# Side-chain chemistry at an antibody interface with a Bacteroides GSKIP domain

A surface rich in lysine and glutamate poses an awkward chemical problem. Its charges are costly to remove from water unless they find partners, yet the hydrocarbon stems beneath them offer useful nonpolar surface. The site examined here, on a GSKIP domain-containing protein from Bacteroides, spread such residues across strands, loops and a helix.

Target sequence: MKEMQALNNLLTKTFLDISNEIRNIGYNVEYTNNSQKEYDSYCITRENEIYYILKMGITSPGTIKVQLEGNELILQKNTIKIVKNDTPQNIIEEIRKGFEPIISKIESMHTEAENIQ

Starting antibody Fv: VH: DVQLQESGPSLVKPSQTLSLTCSVTGDSWTFDPWSWIRKFPGNRLEYMGYVAYEDQTYYNPSLKSRISITRDTSKNQYYLDLNSVTTEDTATYYCANIDDDYWGQGTLVTVSA VL: DIVLTQSPATLSVTPGNSVSLSCRASQSVYKFLHWYQQKSHESPRLLIKYASTLVSGIPSRFSGSGSGTDFTLSINSVETEDFGMYFCQQDHYLPLTFGGGTKLEIK

Predicted structure:
């Protein structure tokens, strides 16, 4: 219980930095507070259109799941395993690594959209 | 620890509906997509589709709306219905959580008169 | 649909030797290319994700490389338990697609 709260705090703080990478690609990132679910949700928008929904949460001790959605489809998901009693620094690094496929998916789809135009 | 098990008939007649069940045990996230994949004779793999949270679904267009994937979360079961089958639907059918690399053992379904 | 073309279709090797398996995509899938092993009467098993990331618990003799359209799975010093089918799979575009497979067999 206390371990999961500490992990959730690290996830939230690390995602603030990660969300800046999404903004640097060209999107807005807006938190959607839905405390009735065991996950956090973010709308990823551009020019007032929702392009993606990003969901993240701790699903069991030491397990974080991240899921990117668009057009009501799951575009990418990843599972992050955290070693018990790992340092905050190592946990932050594992979270950042876990988001790399998500950021790469957004980048590649953004590139494809610009090439079409 | 997650385990998947396919169940259903091993023989189906042409024009009938192929119906399979995937039973999942162990911890799972209700938002995970649960997929069906089939392997034809000759080792060709085809992704069929998934069902996920709030019955969000994706179906491979190659199946031309013959496919339905549904779930019963109270039983932790996932279902494949494939309508109007032909001998070309003979394959080994797998249920899977692809992203976490959980696969059922596979069940061979033969479509024959 | 993205076509993944694997070559060779069959690869015969003496244990202890090294091999490389090729997967070519019909258009760029960036790094969203994964490698599976499937032995007879078994389910697929993920070896490499995102072109080059070794999955936890997979022996280090397996490695992957490539991006875009050309990808390689390498097995350094093949062991007898490595014989079976190898598939590449992409998940950048829906539907997910698999390669036709490479059969690795004893020489």
């Amino acid at each position: 219980m206390k371990e999961m709260q500490a992990l959730n705090n690290l996830l939230t703080k690390t995602f603030l930095d990660i969300s800046n990478e999404i903004r640097n690609i060209g999107y807005n990132v807006e938190y959607t507070n839905n405390s009735q679910k065991e996950y956090d949700s973010y709308c990823i928008t551009r020019e007032n259109e929702i392009y993606y929904i990003l969901k993240m949460g701790i699903t069991s001790p030491g397990t974080i799941k991240v899921q990117l959605e668009g057009n009501e489809l799951i575009l990418q998901k990843n599972t992050i395993k955290i070693v018990k009693n790992d340092t905050p620094q190592n946990i932050i690094e594992e979270i950042r690594k876990g988001f790399e496929p998500i950021i790469s998916k957004i980048e590649s789809m953004h590139t494809e959209a610009e090439n079409i135009q | 620890d997650v385990q998947l098990q396919e169940s259903g008939p091993s023989l189906v007649k042409p024009s009938q509906t192929l119906s399979l069940t995937c039973s999942v045990t162990g911890d799972s996230w209700t938002f995970d997509p649960w997929s069906w994949i089939r392997k034809f004779p000759g080792n060709r793999l085809e992704y069929m589709g998934y069902v996920a949270y709030e019955d969000q679904t994706y179906y491979n267009p190659s199946l031309k709306s013959r496919i339905s994937i549904t779930r019963d979360t109270s039983k932790n079961q996932y279902y494949l219905d494939l309508n109007s089958v032909t001998t070309e639907d003979t394959a080994t059918y797998y249920c899977a959580n692809i992203d976490d690399d959980y696969w059922g053992q596979g069940t061979l379904v033969t479509v024959s008169a | 649909d993205i076509v993944l073309t694997q070559s060779p279709a069959t690869l015969s090797v003496t244990p202890g030797n090294s091999v490389s398996l090729s997967c070519r995509a019909s258009q760029s899938v960036y790094k969203f290319l994964h490698w599976y092993q499937q032995k007879s009467h078994e389910s697929p098993r993920l070896l490499i994700k995102y072109a080059s990331t070794l999955v936890s618990g997979i022996p280090s003799r397996f490695s992957g490389s490539g991006s875009g359209t050309d990808f390689t799975l390498s097995i350094n010093s093949v062991e007898t338990e490595d014989f079976g089918m190898y598939f590449c799979q992409q998940d950048h575009y829906l539907p997910l697609t698999f390669g036709g497979g490479t059969k690795l067999e004893i020489k």

Residues were numbered sequentially along each chain, without an antibody numbering scheme. Binder residues are labelled heavy or light, and their contact partners belong to the target. All structures and binding changes were computational predictions rather than experimental observations. Each mutant was compared with the parent sequence, meaning the best design at that point.

## Contacts along the helix and strands

Relative to the parent sequence, heavy Asp100Leu + light Tyr30Leu was predicted to bind far worse. Heavy Asp100 had formed a salt bridge with Lys65 and a hydrogen bond with Thr79, while light Tyr30 had rested against Ser108 and Glu112, hydrogen bonding to the latter. Leucine could supply none of these polar interactions, but the mutant had no reliable modelled placement, and the two effects could not be separated.

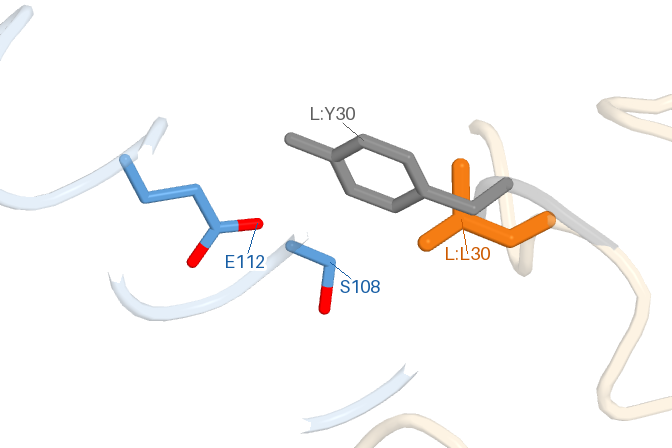
Light Tyr30Leu is shown beside Ser108 and Glu112, with the old side chain gray, the new one orange and target residues blue. Here and below, any dashes link polar atoms that lie close in one sampled model; a bond that most other predictions lack is treated as absent in the text.

The computed effect of light Phe32Leu on binding was strongly detrimental. The ring had lain against target Gln76, Ser104 and Lys105, spanning strand and helix. No dependable complex emerged with leucine, suggesting that hydrophobicity alone could not replace a broad, flat face.

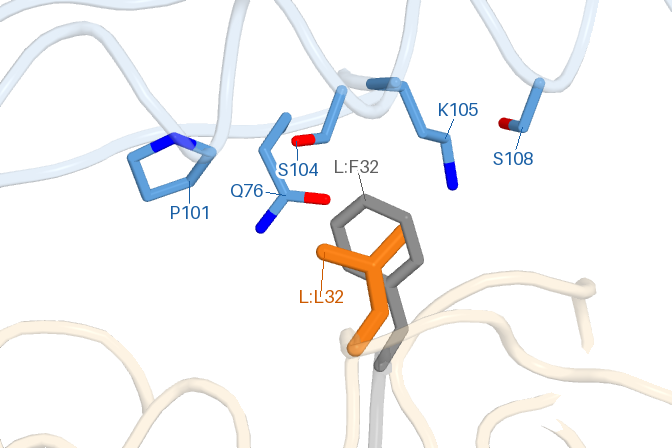
Light Phe32Leu is shown among target Gln76, Pro101, Ser104, Lys105 and Ser108.

With heavy Tyr50Val, the predicted affinity for the target fell sharply. Tyrosine had both covered target Ile74 and hydrogen bonded to its backbone. Although the mutant's binding geometry was uncertain, valine probably lacked the reach for the first role and had no hydroxyl for the second.

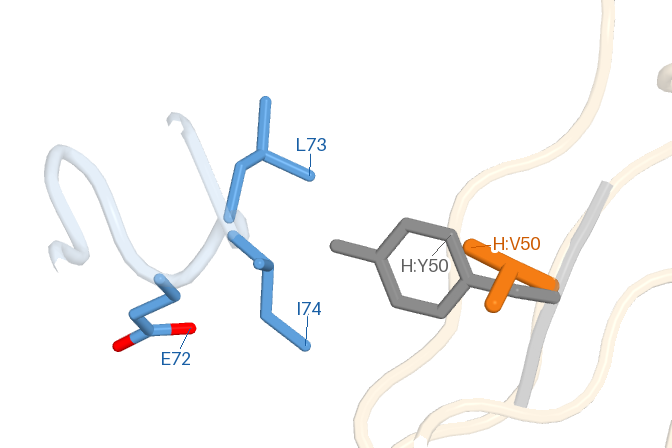
Heavy Tyr50Val is overlaid on the parent's pose near target Glu72, Leu73 and Ile74.

With light Tyr30Leu + light Tyr50Lys, the modelled association seemed to deteriorate severely. Light Tyr50 had hydrogen bonded to Gln76 and touched Pro101, and light Tyr30 had met Ser108 and Glu112. Removing rings at both ends of this helical stretch was a plausible cause, though the new contacts could not be established.

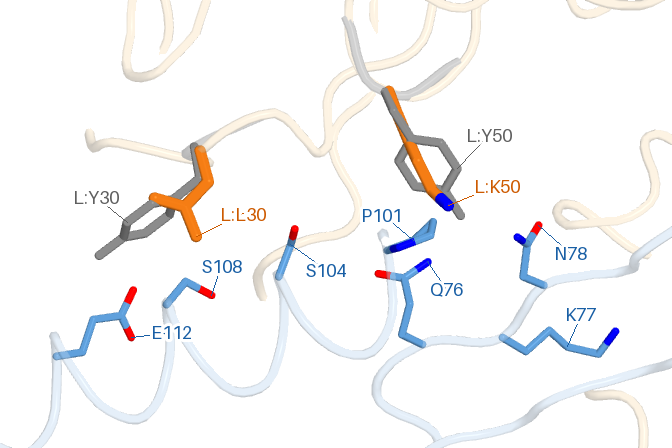
Light Tyr30Leu + light Tyr50Lys is overlaid on the parent's pose near target Gln76, Pro101, Ser108 and Glu112.

Engineering in heavy Tyr50Lys + light Tyr50Phe was predicted to give the target a much looser partner. The pair removed the hydroxyls that had bonded to the target's Ile74 backbone and Gln76, leaving no trustworthy arrangement. Given the earlier valine result, the heavy-chain mutation might have sufficed, so the cost of phenylalanine remained unknown.

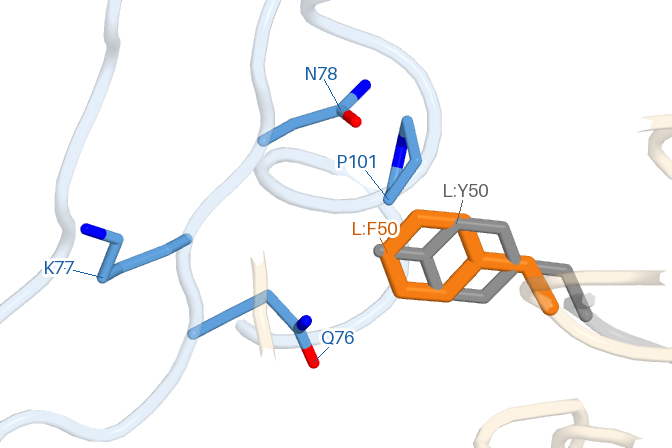
Light Tyr50Phe is shown with target Gln76, Lys77, Asn78 and Pro101.

## The heavy-chain loops and the target lysines

Under heavy Asp99Thr, the computed affinity hardly moved. Threonine lay against target Lys77 as aspartate had, although heavy Gln56 lost its packing with Glu72. A negative charge therefore appeared dispensable here. The starting design remained the parent sequence.

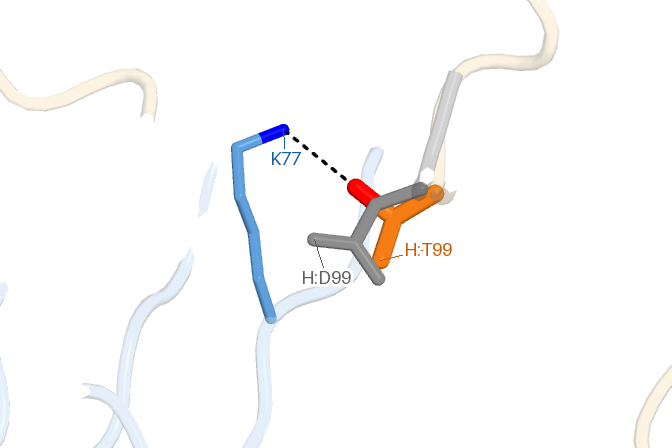
Heavy Asp99Thr is shown next to target Lys77.

Compared with that parent, heavy Trp29Phe + heavy Tyr53Glu was expected to bind better. Phenylalanine kept the contacts with target Thr59 and Lys65 and added Gly57. Where tyrosine had only hydrogen bonded to Lys37, glutamate formed salt bridges with Lys37 and Lys55 and met Tyr39 through packing and a hydrogen bond. Nearby, heavy Phe31 and heavy Asp32 settled against Lys65, and the former's backbone bonded to Gln67, while heavy Gln56 lost its Glu72 packing. Charge complementarity and a better-fitting ring could each have contributed, and both mutations were carried forward.

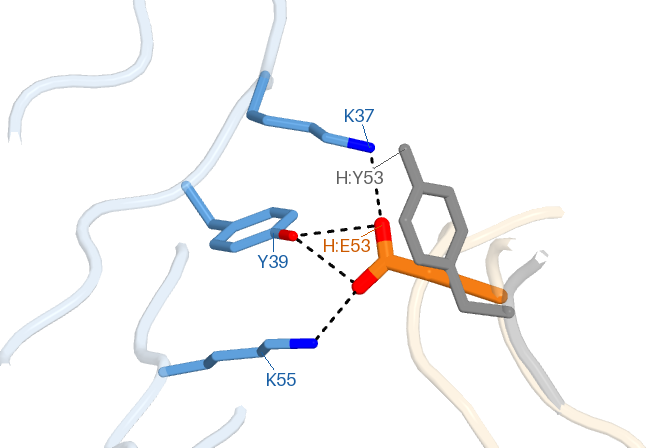
Heavy Tyr53Glu is shown with target Lys37, Tyr39 and Lys55.

The predicted effect of heavy Pro33Val was favorable. Valine touched the same target residues as proline, Ile74 and Lys77, but its surroundings shifted. Heavy Phe29 gained Glu38 and Tyr39, while the heavy Phe31 backbone bond to Gln67 and a salt bridge from heavy Asp100 to Lys77 disappeared. Releasing proline's backbone constraint may have let the loop seat better. Valine joined the parent sequence.

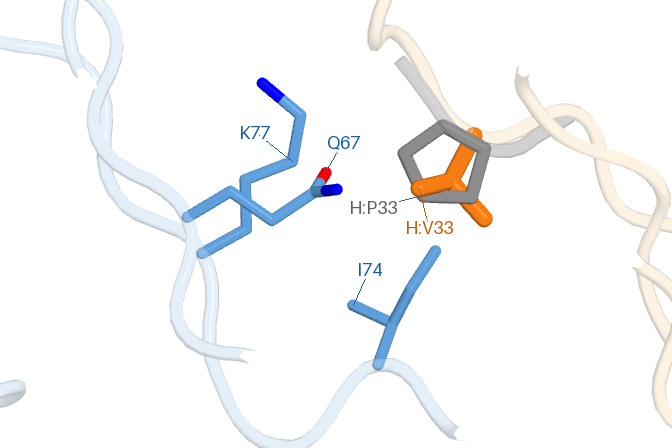
Heavy Pro33Val is shown beside target Gln67, Ile74 and Lys77.

With heavy Val33Ile + light Phe32Met, the modelled affinity fell. Isoleucine retained target Ile74 and Lys77, and methionine retained Gln76, Pro101, Ser104 and Lys105. However, hydrogen bonds from the light Asp91 backbone to Lys105 and from light His92 to Glu112 were lost. Either change of shape might have disturbed that light-chain loop.

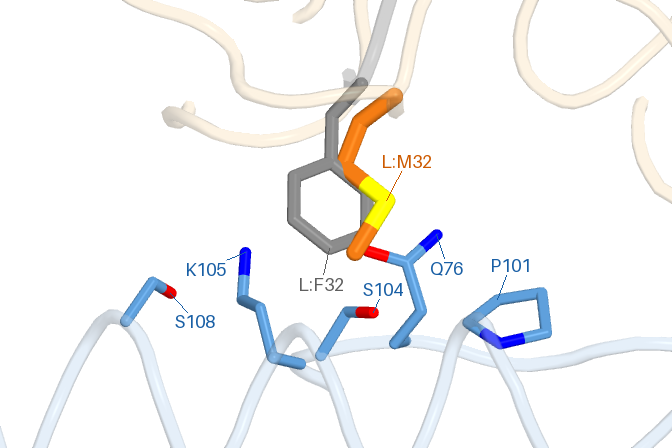
Light Phe32Met is shown among target Gln76, Pro101, Ser104 and Lys105.

With heavy Asp99Gln, the computed association seemed to weaken. Contact with target Lys77 persisted, and heavy Asp100 regained its salt bridge there, but heavy Phe29 lost Glu38 and Tyr39, and heavy Glu53 lost its pairing with Lys37. Since compact threonine had been tolerated in an earlier parent, glutamine's length was a likelier cause than its neutrality.

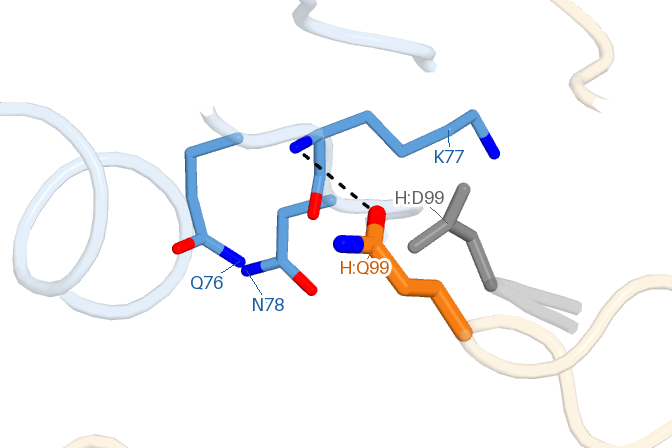
Heavy Asp99Gln is shown with target Gln76, Lys77 and Asn78.

## The Ile74 strand and the Tyr39 loop

Introducing heavy Thr30Val + heavy Tyr50Asp made the antibody a far looser predicted partner. Heavy Thr30 had only grazed Glu38 and Tyr39, whereas heavy Tyr50 had held Ile74 through packing and a bond to its backbone. The mutant could not be positioned with confidence. Loss of the tyrosine was the more likely explanation, although the pair did not isolate it.

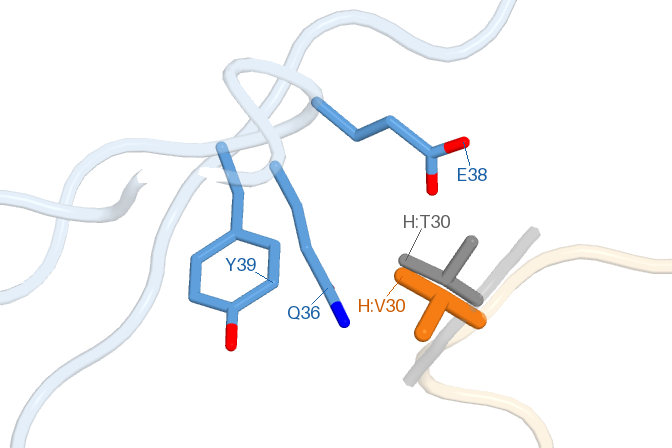
Heavy Thr30Val is shown near target Gln36, Glu38 and Tyr39.

Under heavy Tyr50Arg + light Tyr30Ala, the computed affinity moved steeply downward. The tyrosines that had engaged target Ile74 on one side and Ser108 and Glu112 on the other were both gone, and no clear binding mode remained. Arginine offered length and hydrogen bond donors, but apparently could not sustain the interface alongside the alanine.

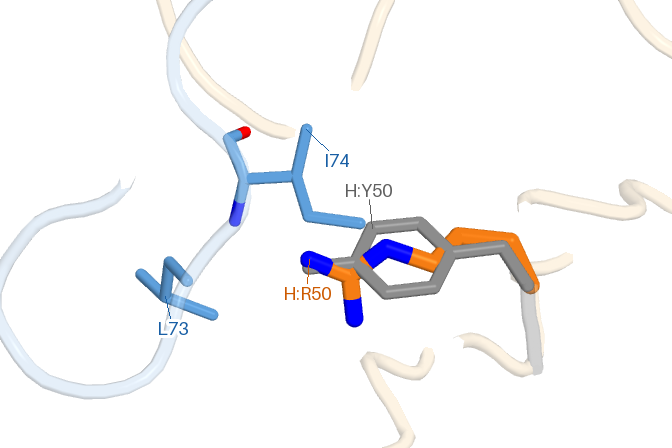
Heavy Tyr50Arg is overlaid on the parent's pose beside target Leu73 and Ile74.

Relative to the parent sequence, heavy Phe29Trp + heavy Glu53Tyr was predicted to bind worse. The restored tryptophan kept target Thr59 and Lys65 but exchanged Glu38, Tyr39 and Gly57 for Gln67. Tyrosine hydrogen bonded to Lys55 and Glu69 in place of glutamate's salt bridges and Tyr39 contacts, and heavy Phe31 lost Met56, Lys65 and Gln67. This reversal supported the phenylalanine and glutamate pair in the presence of heavy Val33, again without dividing the credit.

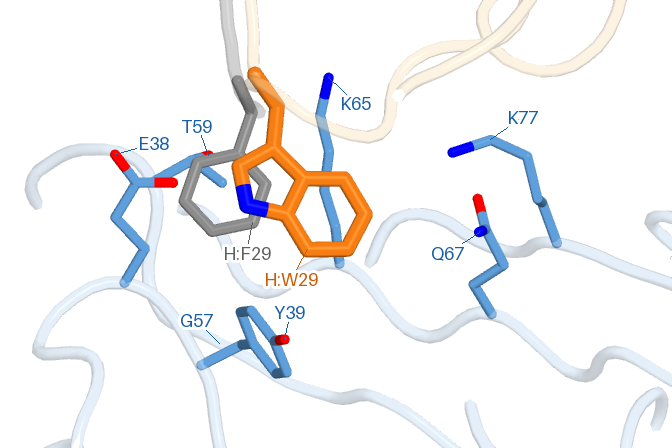
Heavy Phe29Trp is shown among target Glu38, Tyr39, Gly57, Thr59, Lys65 and Gln67.

The modelled effect of heavy Phe31Leu + heavy Gln56Arg on binding was favorable. Leucine kept target Tyr39, Lys55 and Gln67, gave up Met56 and Lys65, and hydrogen bonded through its backbone to Lys77. Arginine traded glutamine's bond to the Glu72 backbone for a salt bridge with Glu69, while approaching the like charge of Lys55. Heavy Phe29 also lost Tyr39, and heavy Asp32 its salt bridge with Lys77. The new polar interactions presumably outweighed these costs, and both mutations were retained.

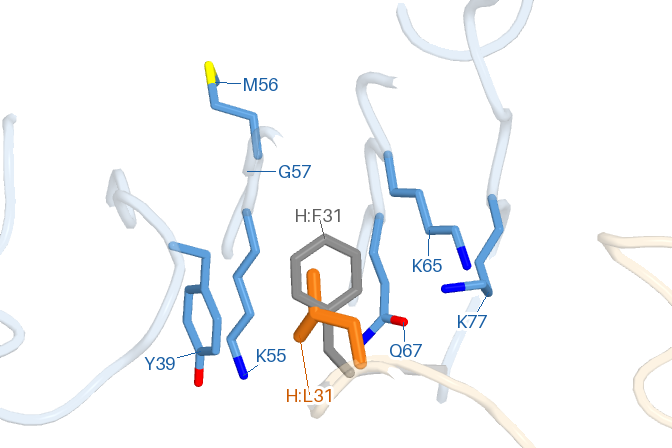
Heavy Phe31Leu is shown with target Tyr39, Lys55, Met56, Lys65, Gln67 and Lys77.

## The strand face and the region around Pro101

With heavy Phe29His + light Tyr50Arg, the predicted affinity dropped greatly. Phenylalanine had covered target Glu38, Gly57, Thr59 and Lys65. Tyrosine had rested on Asn78 and Pro101 while bonding to Gln76 and the Lys77 backbone. More polar replacements may have suited these packing roles poorly, but the complex was too uncertain to show their contacts.

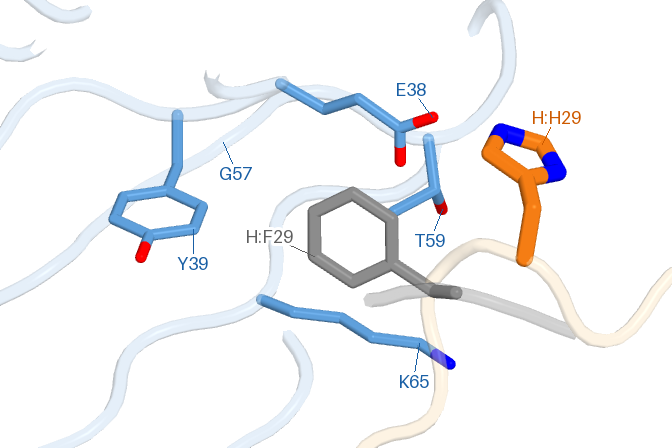
Heavy Phe29His is overlaid on the parent's pose near target Glu38, Gly57, Thr59 and Lys65.

With light Tyr50Trp, the computed association seemed to hold. Tryptophan preserved the packing against target Asn78 and Pro101 but made neither of tyrosine's hydrogen bonds, and light Phe32 lost Pro101. Those bonds may have contributed little, or the larger ring may have compensated. The parent sequence kept its tyrosine.

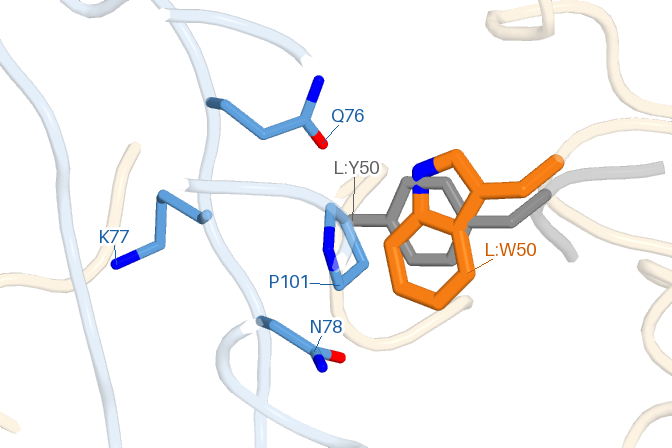
Light Tyr50Trp is shown beside target Gln76, Lys77, Asn78 and Pro101.

Once heavy Thr30Leu + heavy Leu31Tyr was built in, the target was expected to find the antibody a looser partner. Leucine replaced threonine's hydrogen bond to target Glu38, present in this parent, with packing against Tyr39. The new tyrosine kept the contacts with Tyr39, Lys55, Gln67 and Lys77. Either the missing bond or the added bulk could have been responsible, and neither mutation was kept.

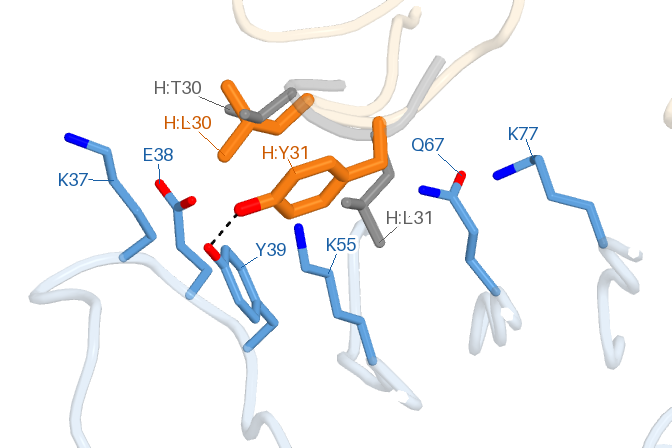
Heavy Thr30Leu + heavy Leu31Tyr is shown with target Glu38, Tyr39, Lys55, Gln67 and Lys77.

## The interface as a whole

The best design carried heavy Trp29Phe + Phe31Leu + Pro33Val + Tyr53Glu + Gln56Arg and an unchanged light chain. It was predicted to bind far better than the starting antibody, with a confidently modelled interface.

Final sequence: VH: DVQLQESGPSLVKPSQTLSLTCSVTGDSFTLDVWSWIRKFPGNRLEYMGYVAEEDRTYYNPSLKSRISITRDTSKNQYYLDLNSVTTEDTATYYCANIDDDYWGQGTLVTVSA VL: DIVLTQSPATLSVTPGNSVSLSCRASQSVYKFLHWYQQKSHESPRLLIKYASTLVSGIPSRFSGSGSGTDFTLSINSVETEDFGMYFCQQDHYLPLTFGGGTKLEIK

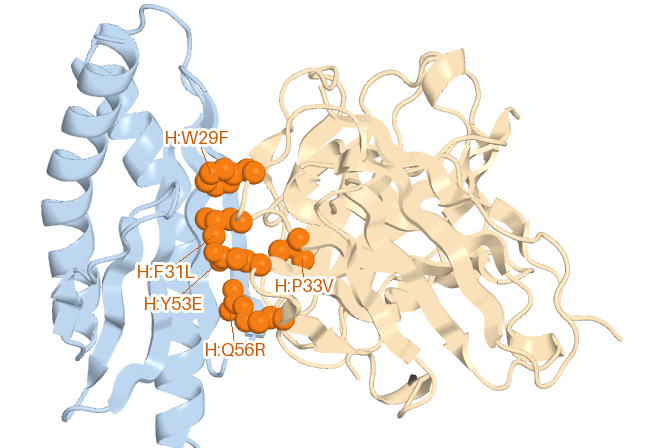
The final complex is shown with the target pale blue, the binder pale orange and side chains that differ from the start as orange spheres.

The predictions favored keeping heavy Tyr50 against target Ile74 and light Phe32 between strand and helix, since a single aliphatic replacement at either was very costly. Light position 50 accepted tyrosine or tryptophan. Light Tyr30, His92 and Tyr93 supplied hydrogen bonds to target Glu112, although the first was changed only in pairs and the others never.

Across the strands and adjoining loop, the predictions favored moderately sized hydrophobic side chains at heavy Phe29, Leu31 and Val33, with heavy Thr30 bonding to Glu38. Complementary charges surrounded them: heavy Glu53 met Lys37 and Lys55, heavy Glu54 met Lys37, heavy Asp32 and Asp100 met Lys65, and heavy Arg56 met Glu69. Of the retained mutations, only heavy Pro33Val was tested alone, so the others were supported as pairs. The changes to avoid, on these predictions, were replacing the aromatic anchors with aliphatic or charged residues, lengthening heavy position 99 to glutamine, and enlarging heavy positions 30 and 31 together.